# An antibody Fv against a charged helical surface of a phage tail assembly chaperone

A surface that mixes charged side chains with small hydrophobic patches is awkward to bind. A partner must cover the nonpolar groups while replacing the hydrogen bonds that their polar neighbours made with water. This largely helical site on a phage tail assembly chaperone protein (E, or 41 or 14), from bacteria, posed that problem.

Target sequence: MAYQIEVKQIKPFPVAEFEVTVSGKTQTTHIVSLEESYFKKLTEGRITAEKLVYLSFEFLLDREPNTSILKRFNLREINHYFPEYENEIVTMF

Starting Fv: VH: EVQLVQSGGGLVQPGRSLRLSCTASGFKFSFYIMSWVRQAPGKGLEWVGFIRSKALDYTTEYAASVKGRFTISRDDSKSIAYLQMNSLKTEDTAVYYCTRGGGIPTYWGQGTLVTVSS VL: DVVMTQSPLSLPVTPGEPASISCRSSQSLLRFDGKAYLDWYLQKPGQSPQLLIYLTSKRYSGVPDRFSGSGSGTDFTLKISRVEAEDVGVYYCMQSTYNFRLTFGPGTKVDIK

Backbone model:
Amino acid sequence: MAYQIEVKQIKPFPVAEFEVTVSGKTQTTHIVSLEESYFKKLTEGRITAEKLVYLSFEFLLDREPNTSILKRFNLREINHYFPEYENEIVTMF
Amino acid sequence: EVQLVQSGGGLVQPGRSLRLSCTASGFKFSFYIMSWVRQAPGKGLEWVGFIRSKALDYTTEYAASVKGRFTISRDDSKSIAYLQMNSLKTEDTAVYYCTRGGGIPTYWGQGTLVTVSS
Amino acid sequence: DVVMTQSPLSLPVTPGEPASISCRSSQSLLRFDGKAYLDWYLQKPGQSPQLLIYLTSKRYSGVPDRFSGSGSGTDFTLKISRVEAEDVGVYYCMQSTYNFRLTFGPGTKVDIK
Repeated sequence: MAYQIEVKQIKPFPVAEFEVTVSGKTQTTHIVSLEESYFKKLTEGRITAEKLVYLSFEFLLDREPNTSILKRFNLREINHYFPEYENEIVTMF
Repeated sequence: EVQLVQSGGGLVQPGRSLRLSCTASGFKFSFYIMSWVRQAPGKGLEWVGFIRSKALDYTTEYAASVKGRFTISRDDSKSIAYLQMNSLKTEDTAVYYCTRGGGIPTYWGQGTLVTVSS
Repeated sequence: DVVMTQSPLSLPVTPGEPASISCRSSQSLLRFDGKAYLDWYLQKPGQSPQLLIYLTSKRYSGVPDRFSGSGSGTDFTLKISRVEAEDVGVYYCMQSTYNFRLTFGPGTKVDIK
């Protein structure tokens, strides 16, 4: 299934928030929080926070439909559900 | 089940060209970096290069030994990664593997032998 | 450029005995997350490489617990607690810390005496 992902930052650091809209069979909207320390840990300044959130949704959508993604979560929680996340995400940029 | 099935190898003369194909199934191909790694006969593994996903504008990186001669491309609609090899040299003789992922190649194709010889 | 070395390059083994392979990098493999991006692969005769250990010490899915990895920064070890006949092949360490440019060690050929 092809998905369209739109990411919009709605709150700034130090705890940023992003509104993520995923359009597929149905449309879902998600609020993702991201701490500046976690962003720097993963990206080392190589991509923007919006791009990190975007790539993280590509990671999730490869594993589950958008209707199974939590409506609100902190980005660091992905690694609790998918232990390979931190290793894979850093290879996507 | 993730699969990477390779094709396109063979015997070619130095200076000629060859294109390798890597057909992916069992995952959303368009989300992943695809990499190529080669192994000369009796030698170790050597990274060749990779191509990033559409989200990162399909940018590529190459090892110095092949830069300018090899081009990695992809067709996300067909789930195929390509390695175009131009100006082949005898030292390019190797088994070529496609892999999924840039940093941790977890799934590998079966390998395709390329022999460059007069 | 990161240089990876392995010791020994050839390792004759007796089934049932332990084996140990060393890998050294010319630069620290730690990223800002505090993890060393050092992986181990086994290439059995006639096969494609397969992942054994990632992030220094994590066993990949389906890898027997007789395989373990350890290390810090620049010095890494793969251990096999009891070698089995199916463990024959060439073992490669690999780093992925620096800009997705993968660097493999030269390999350690493990074979039955």

All structures and binding outcomes were computed, and none was measured. Numbering is sequential along each chain. Binder residues carry VH or VL, and residues without a prefix belong to the target. Each step was made on, and compared with, the baseline, meaning the best design so far.

## The central loops and the Glu88–Phe93 stretch

In step 1, VH p.Arg100Glu/p.Gly103Asp with VL p.Phe32Tyr/p.Phe100Ile gave a lower predicted affinity. VH Arg100 had formed a salt bridge with Glu88, so reversing its charge may have introduced repulsion. VL Phe32 had lain against Glu44, and VL Phe100 against Val90, Thr91 and Phe93. The variant could not be placed reliably, leaving its contacts unknown.

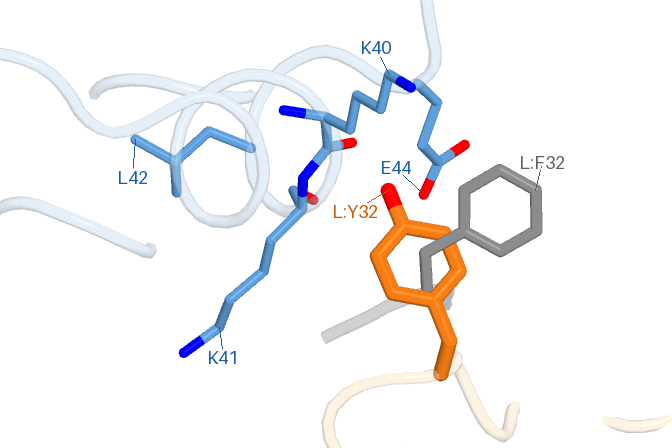
VL p.Phe32Tyr overlaid on the baseline pose near Lys41 and Glu44, with the old side chain gray, the new orange and target residues blue. Dashes in these pictures mark polar contacts in a single prediction; the discussion ignores those that don't recur across predictions.

Step 2, VH p.Phe27Tyr/p.Leu56Ile/p.Arg100His with VL p.Arg31Phe, pushed predicted binding downward. No dependable complex emerged. A mostly neutral histidine was probably a poor partner for Glu88, and isoleucine changed the branching where VH Leu56 had met Lys51 and Phe93.

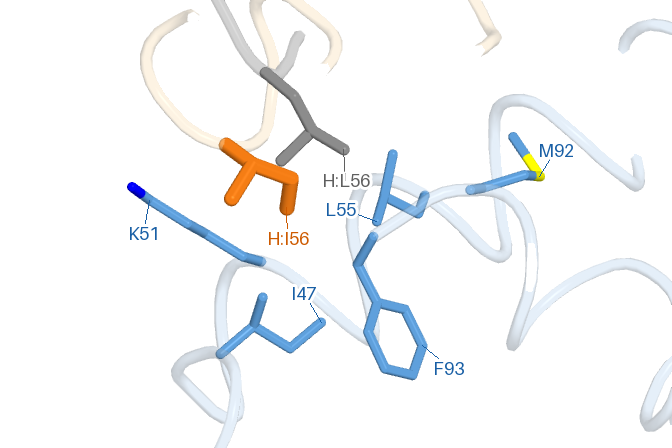
VH p.Leu56Ile beside Lys51, Leu55 and Phe93.

With VL p.Tyr37Gly/p.Asn99Met, in step 3, the target was expected to be held more weakly. Glycine removed the CDR-L1 ring that had covered Val90, whereas VL Asn99 had only grazed Arg46. The ring seemed the greater loss, though the new geometry was uncertain.

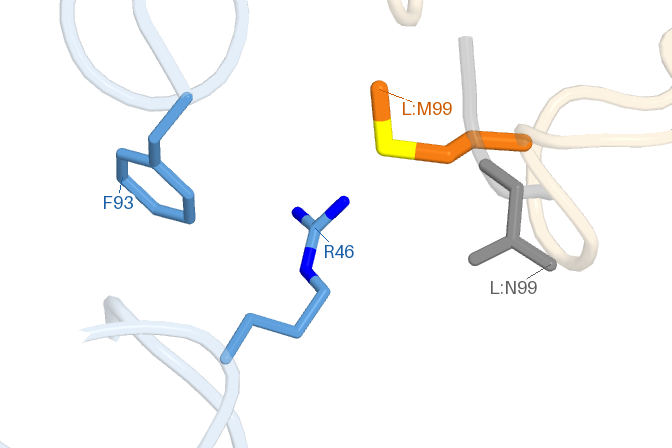
VL p.Asn99Met near Arg46 and Phe93.

## The CDR1 loops at Asp62 and Glu44

Introduced in step 4, VH p.Phe31Lys with VL p.Tyr37Leu compromised the modelled affinity. VH Phe31 had rested on Glu58 and Asp62. Lysine might have complemented those acids, but this variant, lacking rings both there and over Val90, had no trustworthy pose.

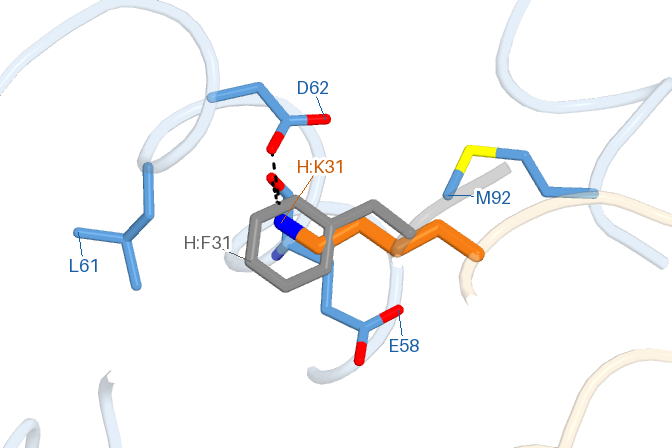
VH p.Phe31Lys beside Glu58 and Asp62.

Step 5, VH p.Phe31Leu/p.Ile33Val, moved computed binding downward. Both CDR-H1 side chains stayed hydrophobic but shrank, perhaps loosening their respective fits against the acidic pair and Met92. The model was too uncertain to confirm this.

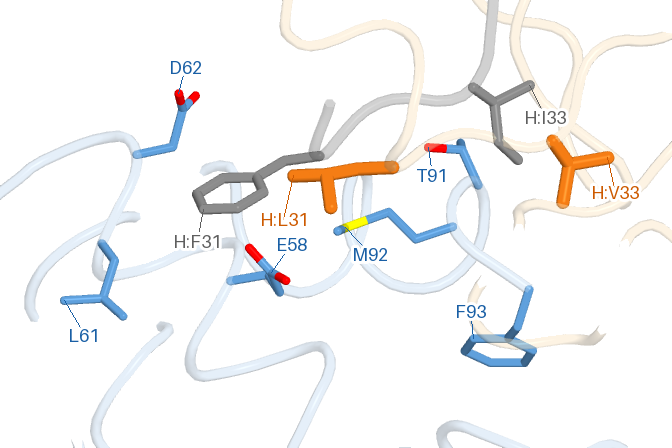
VH p.Phe31Leu/p.Ile33Val with Glu58, Asp62 and Met92.

Under VL p.Arg31His/p.Tyr54Gln, in step 6, the predicted hold was weaker. Histidine should have eased the repulsion between VL Arg31 and Arg46, but the framework ring of VL Tyr54, which had contacted Asn87, went at the same time. No reliable structure showed either effect.

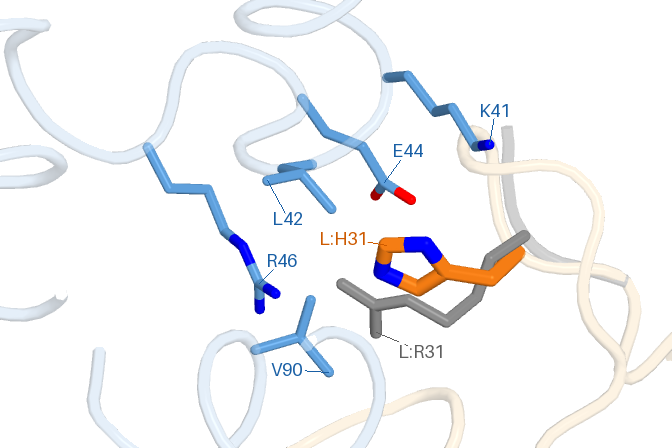
VL p.Arg31His overlaid on the baseline pose near Glu44 and Arg46.

In step 7, VH p.Tyr32Lys/p.Ser53Tyr reduced the predicted affinity. VH Tyr32 had leaned on Asp62 and hydrogen-bonded to it, while VH Ser53 had made no lasting contact. Lost bonding or added bulk could explain the poorly defined complex. The starting design remained the baseline.

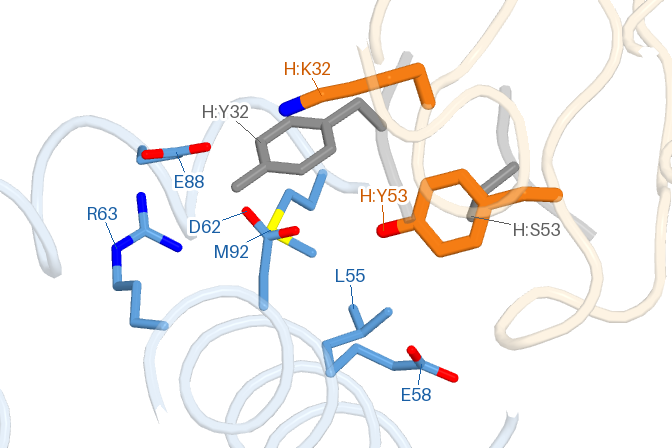
VH p.Tyr32Lys/p.Ser53Tyr with Glu58, Asp62 and Met92.

Step 8, VH p.Pro105Lys with VL p.Phe32Ser, drove predicted binding sharply upward, and both substitutions were carried forward. VL Ser32 retained phenylalanine's packing and backbone hydrogen bond with Glu44. Its small hydroxyl group added bonds to Glu44 and the backbone of Lys40 and Lys41, plausibly suiting this polar edge better than a ring. VH Lys105 made no steady contact, but an indirect contribution remained possible.

Elsewhere, VH Asp57 gained a salt bridge with Lys51, and the VL Thr97 backbone bonded to Arg46. VL Lys35 exchanged its Glu86 salt bridge for a hydrogen bond to Asn87.

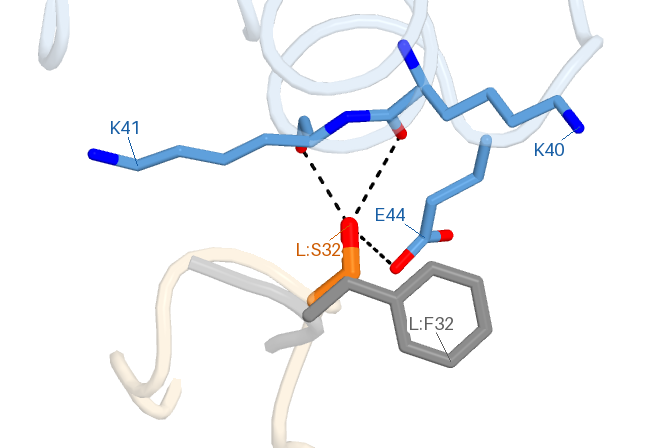
VL p.Phe32Ser beside Lys40, Lys41 and Glu44.

## Thr91 and the surrounding loops

In step 9, VH p.Gly103Glu with VL p.Phe100Ile gave a much lower computed affinity. The backbone of VH Gly103, in CDR-H3, had hydrogen-bonded to Thr91, whereas glutamate merely brushed Thr91 and the like-charged Glu88. VL Ile100 lost the ring's contacts with Thr91 and Phe93, and the hydrogen bonds to Lys41 and Arg46 also disappeared.

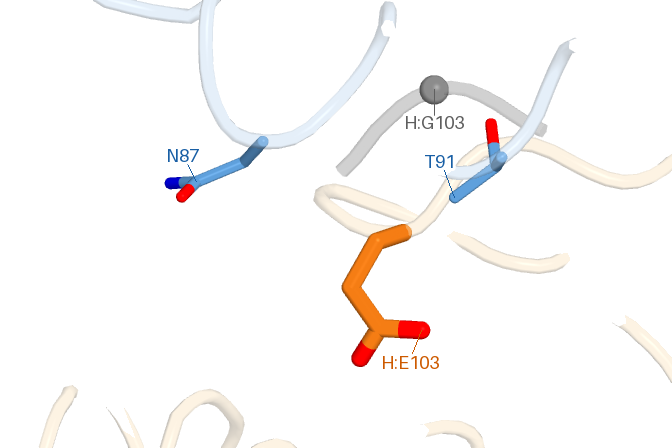
VH p.Gly103Glu near Asn87 and Thr91, with the baseline overlaid on the new pose.

With VH p.Asp57Ala/p.Gly103Arg and VL p.Lys35His/p.Phe100Trp, in step 10, a far weaker hold was expected. The substitutions removed the acid paired with Lys51, altered the partner of Asn87 and enlarged two residues beside Thr91. Crowding was plausible, although no credible pose demonstrated it.

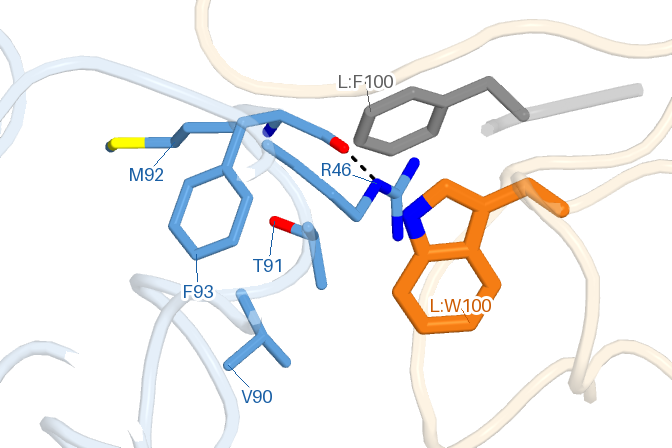
VL p.Phe100Trp near Val90, Thr91 and Phe93.

Step 11, VH p.Leu56Ile/p.Gly103Leu, sent modelled binding steeply downward. Placement was again uncertain. Isoleucine may have fitted Phe93 less well, but acidic, basic and now hydrophobic replacements of VH Gly103 had all accompanied losses, suggesting little room beside Thr91.

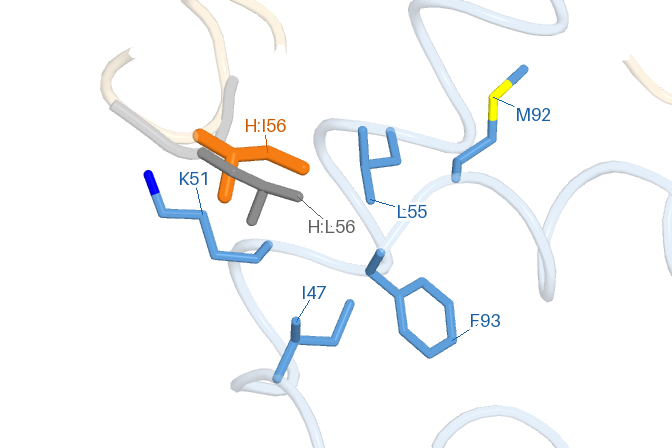
VH p.Leu56Ile overlaid on the baseline pose near Leu55 and Phe93.

Under VH p.Lys28Ala/p.Ala55His and VL p.Tyr37Thr/p.Tyr98Lys, in step 12, the target was predicted to be held far more weakly. The VH Lys28 salt bridge to Asp62 and the ring over Val90 were no longer possible. Histidine may also have been too large where VH Ala55 had nestled against Tyr54 and Leu55. VL Tyr98 had scarcely reached Arg46, and the new arrangement was unresolved.

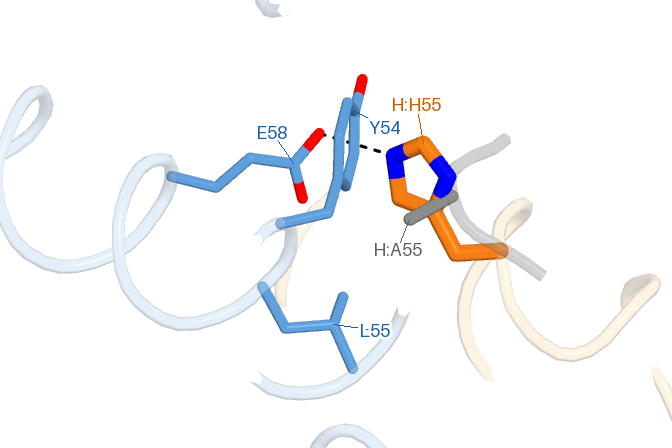
VH p.Ala55His beside Tyr54, Leu55 and Glu58.

Introduced in step 13, VH p.Ile104Val with VL p.Arg31Glu/p.Tyr37Lys/p.Leu55Ala severely compromised predicted affinity. VL Glu31 offered Arg46 an opposite charge, but the other substitutions altered side chains that had packed against Glu88, Val90 and Asn87. Without a reliable complex, no compensating salt bridge could be established.

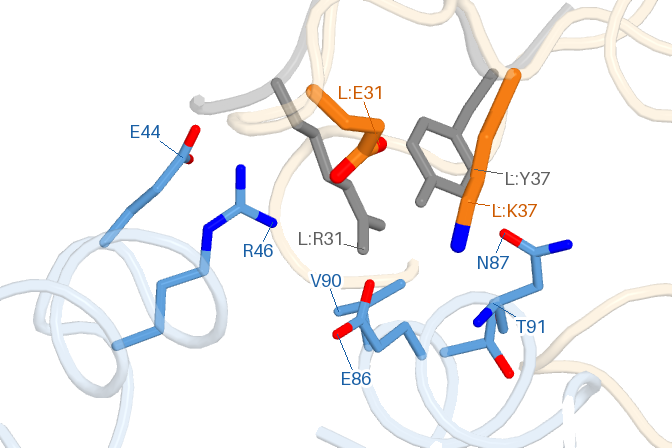
VL p.Arg31Glu/p.Tyr37Lys overlaid on the baseline pose near Arg46, Asn87 and Val90.

Step 14, VH p.Ile33Pro with VL p.Phe100Gly, pushed computed binding upward and became the baseline. VH Ile33 had touched Met92 and Phe93, and VL Phe100 had touched Thr91 and Phe93, yet neither replacement made steady contact.

The smaller residues may have let the loops settle differently. VH Gly103 gained a backbone-to-backbone hydrogen bond with Thr91, and VL Arg31 packed against Arg46 and bonded to the Phe93 backbone. In exchange, VH Lys28 lost its bond to Leu61, and VL Ser32 its side-chain bonds to Lys41 and Glu44.

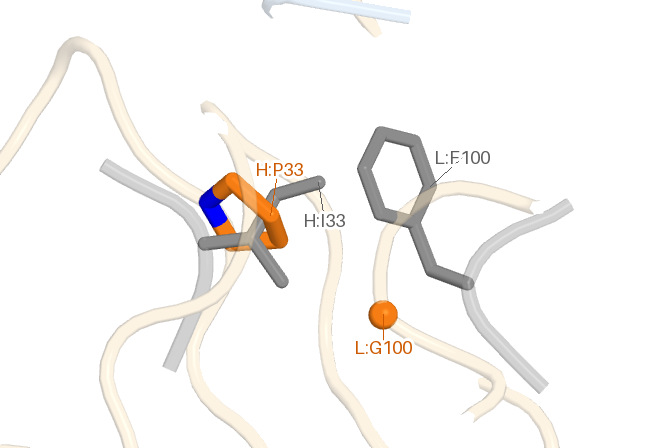
VH p.Ile33Pro and VL p.Phe100Gly, with the previous baseline overlaid on the new pose and no target residue near enough to draw.

With VH p.Pro33Arg/p.Lys105Pro and VL p.Ser32Phe/p.Tyr98Gln, in step 15, the expected hold was much weaker. This reversed step 8 and removed the VL Ser32 hydroxyl, by then bonded to the Leu42 backbone. The bulky VH Arg33 might also have interfered, but the pose was too doubtful to tell.

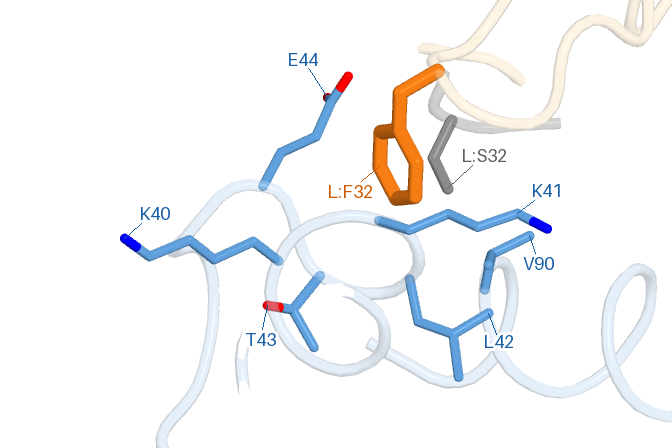
VL p.Ser32Phe beside Lys41, Leu42 and Glu44.

In step 16, VH p.Ile104Val with VL p.Tyr37Thr lowered the modelled affinity. Valine packed against Asn87 and Glu88, whereas isoleucine had only skimmed Thr91. However, VL Thr37 lost tyrosine's contact with Thr91, and the VH Gly103 backbone-to-backbone bond vanished. New hydrogen bonds to Asp62 and Asn87 apparently did not compensate.

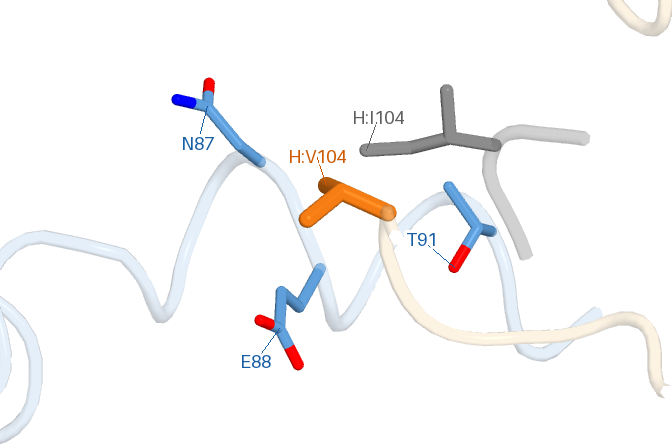
VH p.Ile104Val near Asn87, Glu88 and Thr91.

## The Asp62 rim and the Met92–Phe93 patch

Step 17, VH p.Lys28Thr with VL p.Thr56Val/p.Asn99Gly, moved predicted binding upward and was retained. VH Thr28 replaced the Asp62 salt bridge with a hydrogen bond, VL Gly99 gave up most of the packing against Phe93, and VL Val56 made no persistent contact.

The pose shifted, so that VH Tyr32 bonded to Asp62 and VL Arg31 moved from the Val90 backbone to that of Leu42. The VH Gly103 backbone-to-backbone bond was lost. These exchanges did not clearly explain the gain.

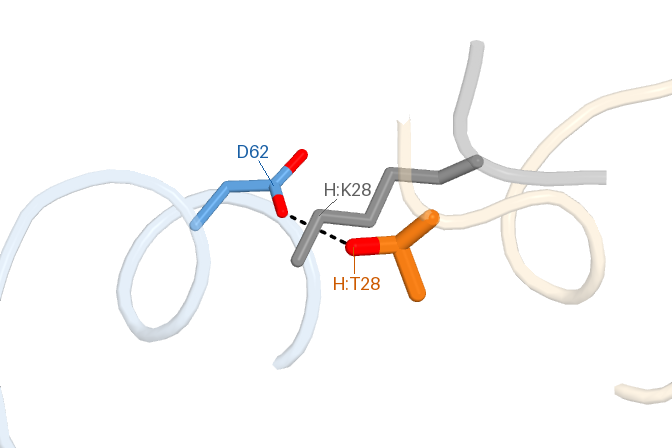
VH p.Lys28Thr beside Asp62.

With VH p.Arg52Phe/p.Ile104Val/p.Thr106Ser and VL p.Ala36Ser, in step 18, the target was predicted to be held more tightly, and all four were kept. In CDR-H2, VH Arg52 had hardly reached Phe93, whereas phenylalanine lay against both Met92 and Phe93. The other new residues made no steady contact, and the VH Tyr32 bond to Asp62 was lost. Better hydrophobic matching was a likely explanation, though no variant isolated it.

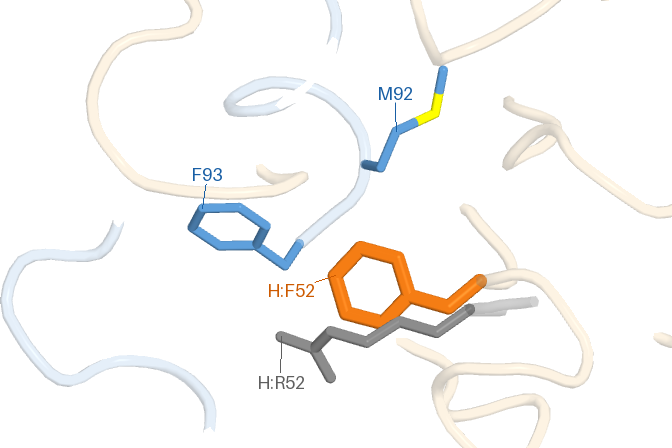
VH p.Arg52Phe beside Met92 and Phe93.

## What the surface asks of a binder

The best design combined steps 8, 14, 17 and 18. It had a confidently modelled interface and was predicted to bind far better than the start.

Final Fv: VH: EVQLVQSGGGLVQPGRSLRLSCTASGFTFSFYPMSWVRQAPGKGLEWVGFIFSKALDYTTEYAASVKGRFTISRDDSKSIAYLQMNSLKTEDTAVYYCTRGGGVKSYWGQGTLVTVSS VL: DVVMTQSPLSLPVTPGEPASISCRSSQSLLRSDGKSYLDWYLQKPGQSPQLLIYLVSKRYSGVPDRFSGSGSGTDFTLKISRVEAEDVGVYYCMQSTYGGRLTFGPGTKVDIK

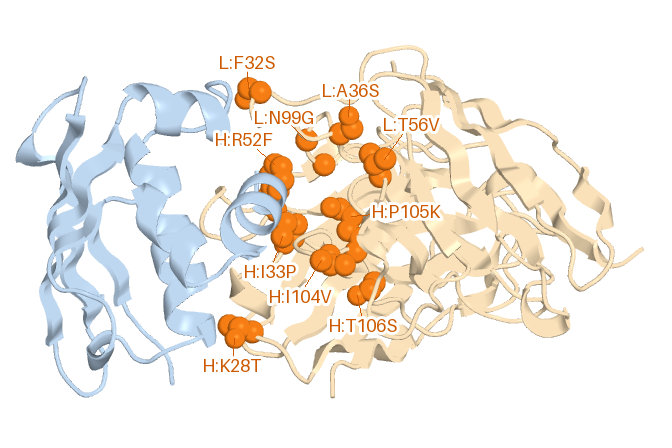
The final complex, with the target pale blue, the binder pale orange and side chains differing from the start as orange spheres.

The predictions favored hydrophobic cover for Met92 and Phe93, supplied by VH Tyr32, VH Pro33, VH Phe52 and VH Leu56. At the edges they favored small hydrogen-bonding side chains, with VL Ser32 at Lys41 and Glu44, and VH Thr28 at Asp62. Every improved design kept the rings of VH Phe31 and VL Tyr37, the compact VH Ala55, and VH Gly103, whose backbone reached Thr91.

Changes to avoid included adding a side chain at VH Gly103, removing either of those rings and restoring bulk at VL Ser32. Charge matching alone was a poor guide, since VL Arg31 remained near Arg46 in the best design. Because substitutions always came in groups, each of these preferences remained an inference.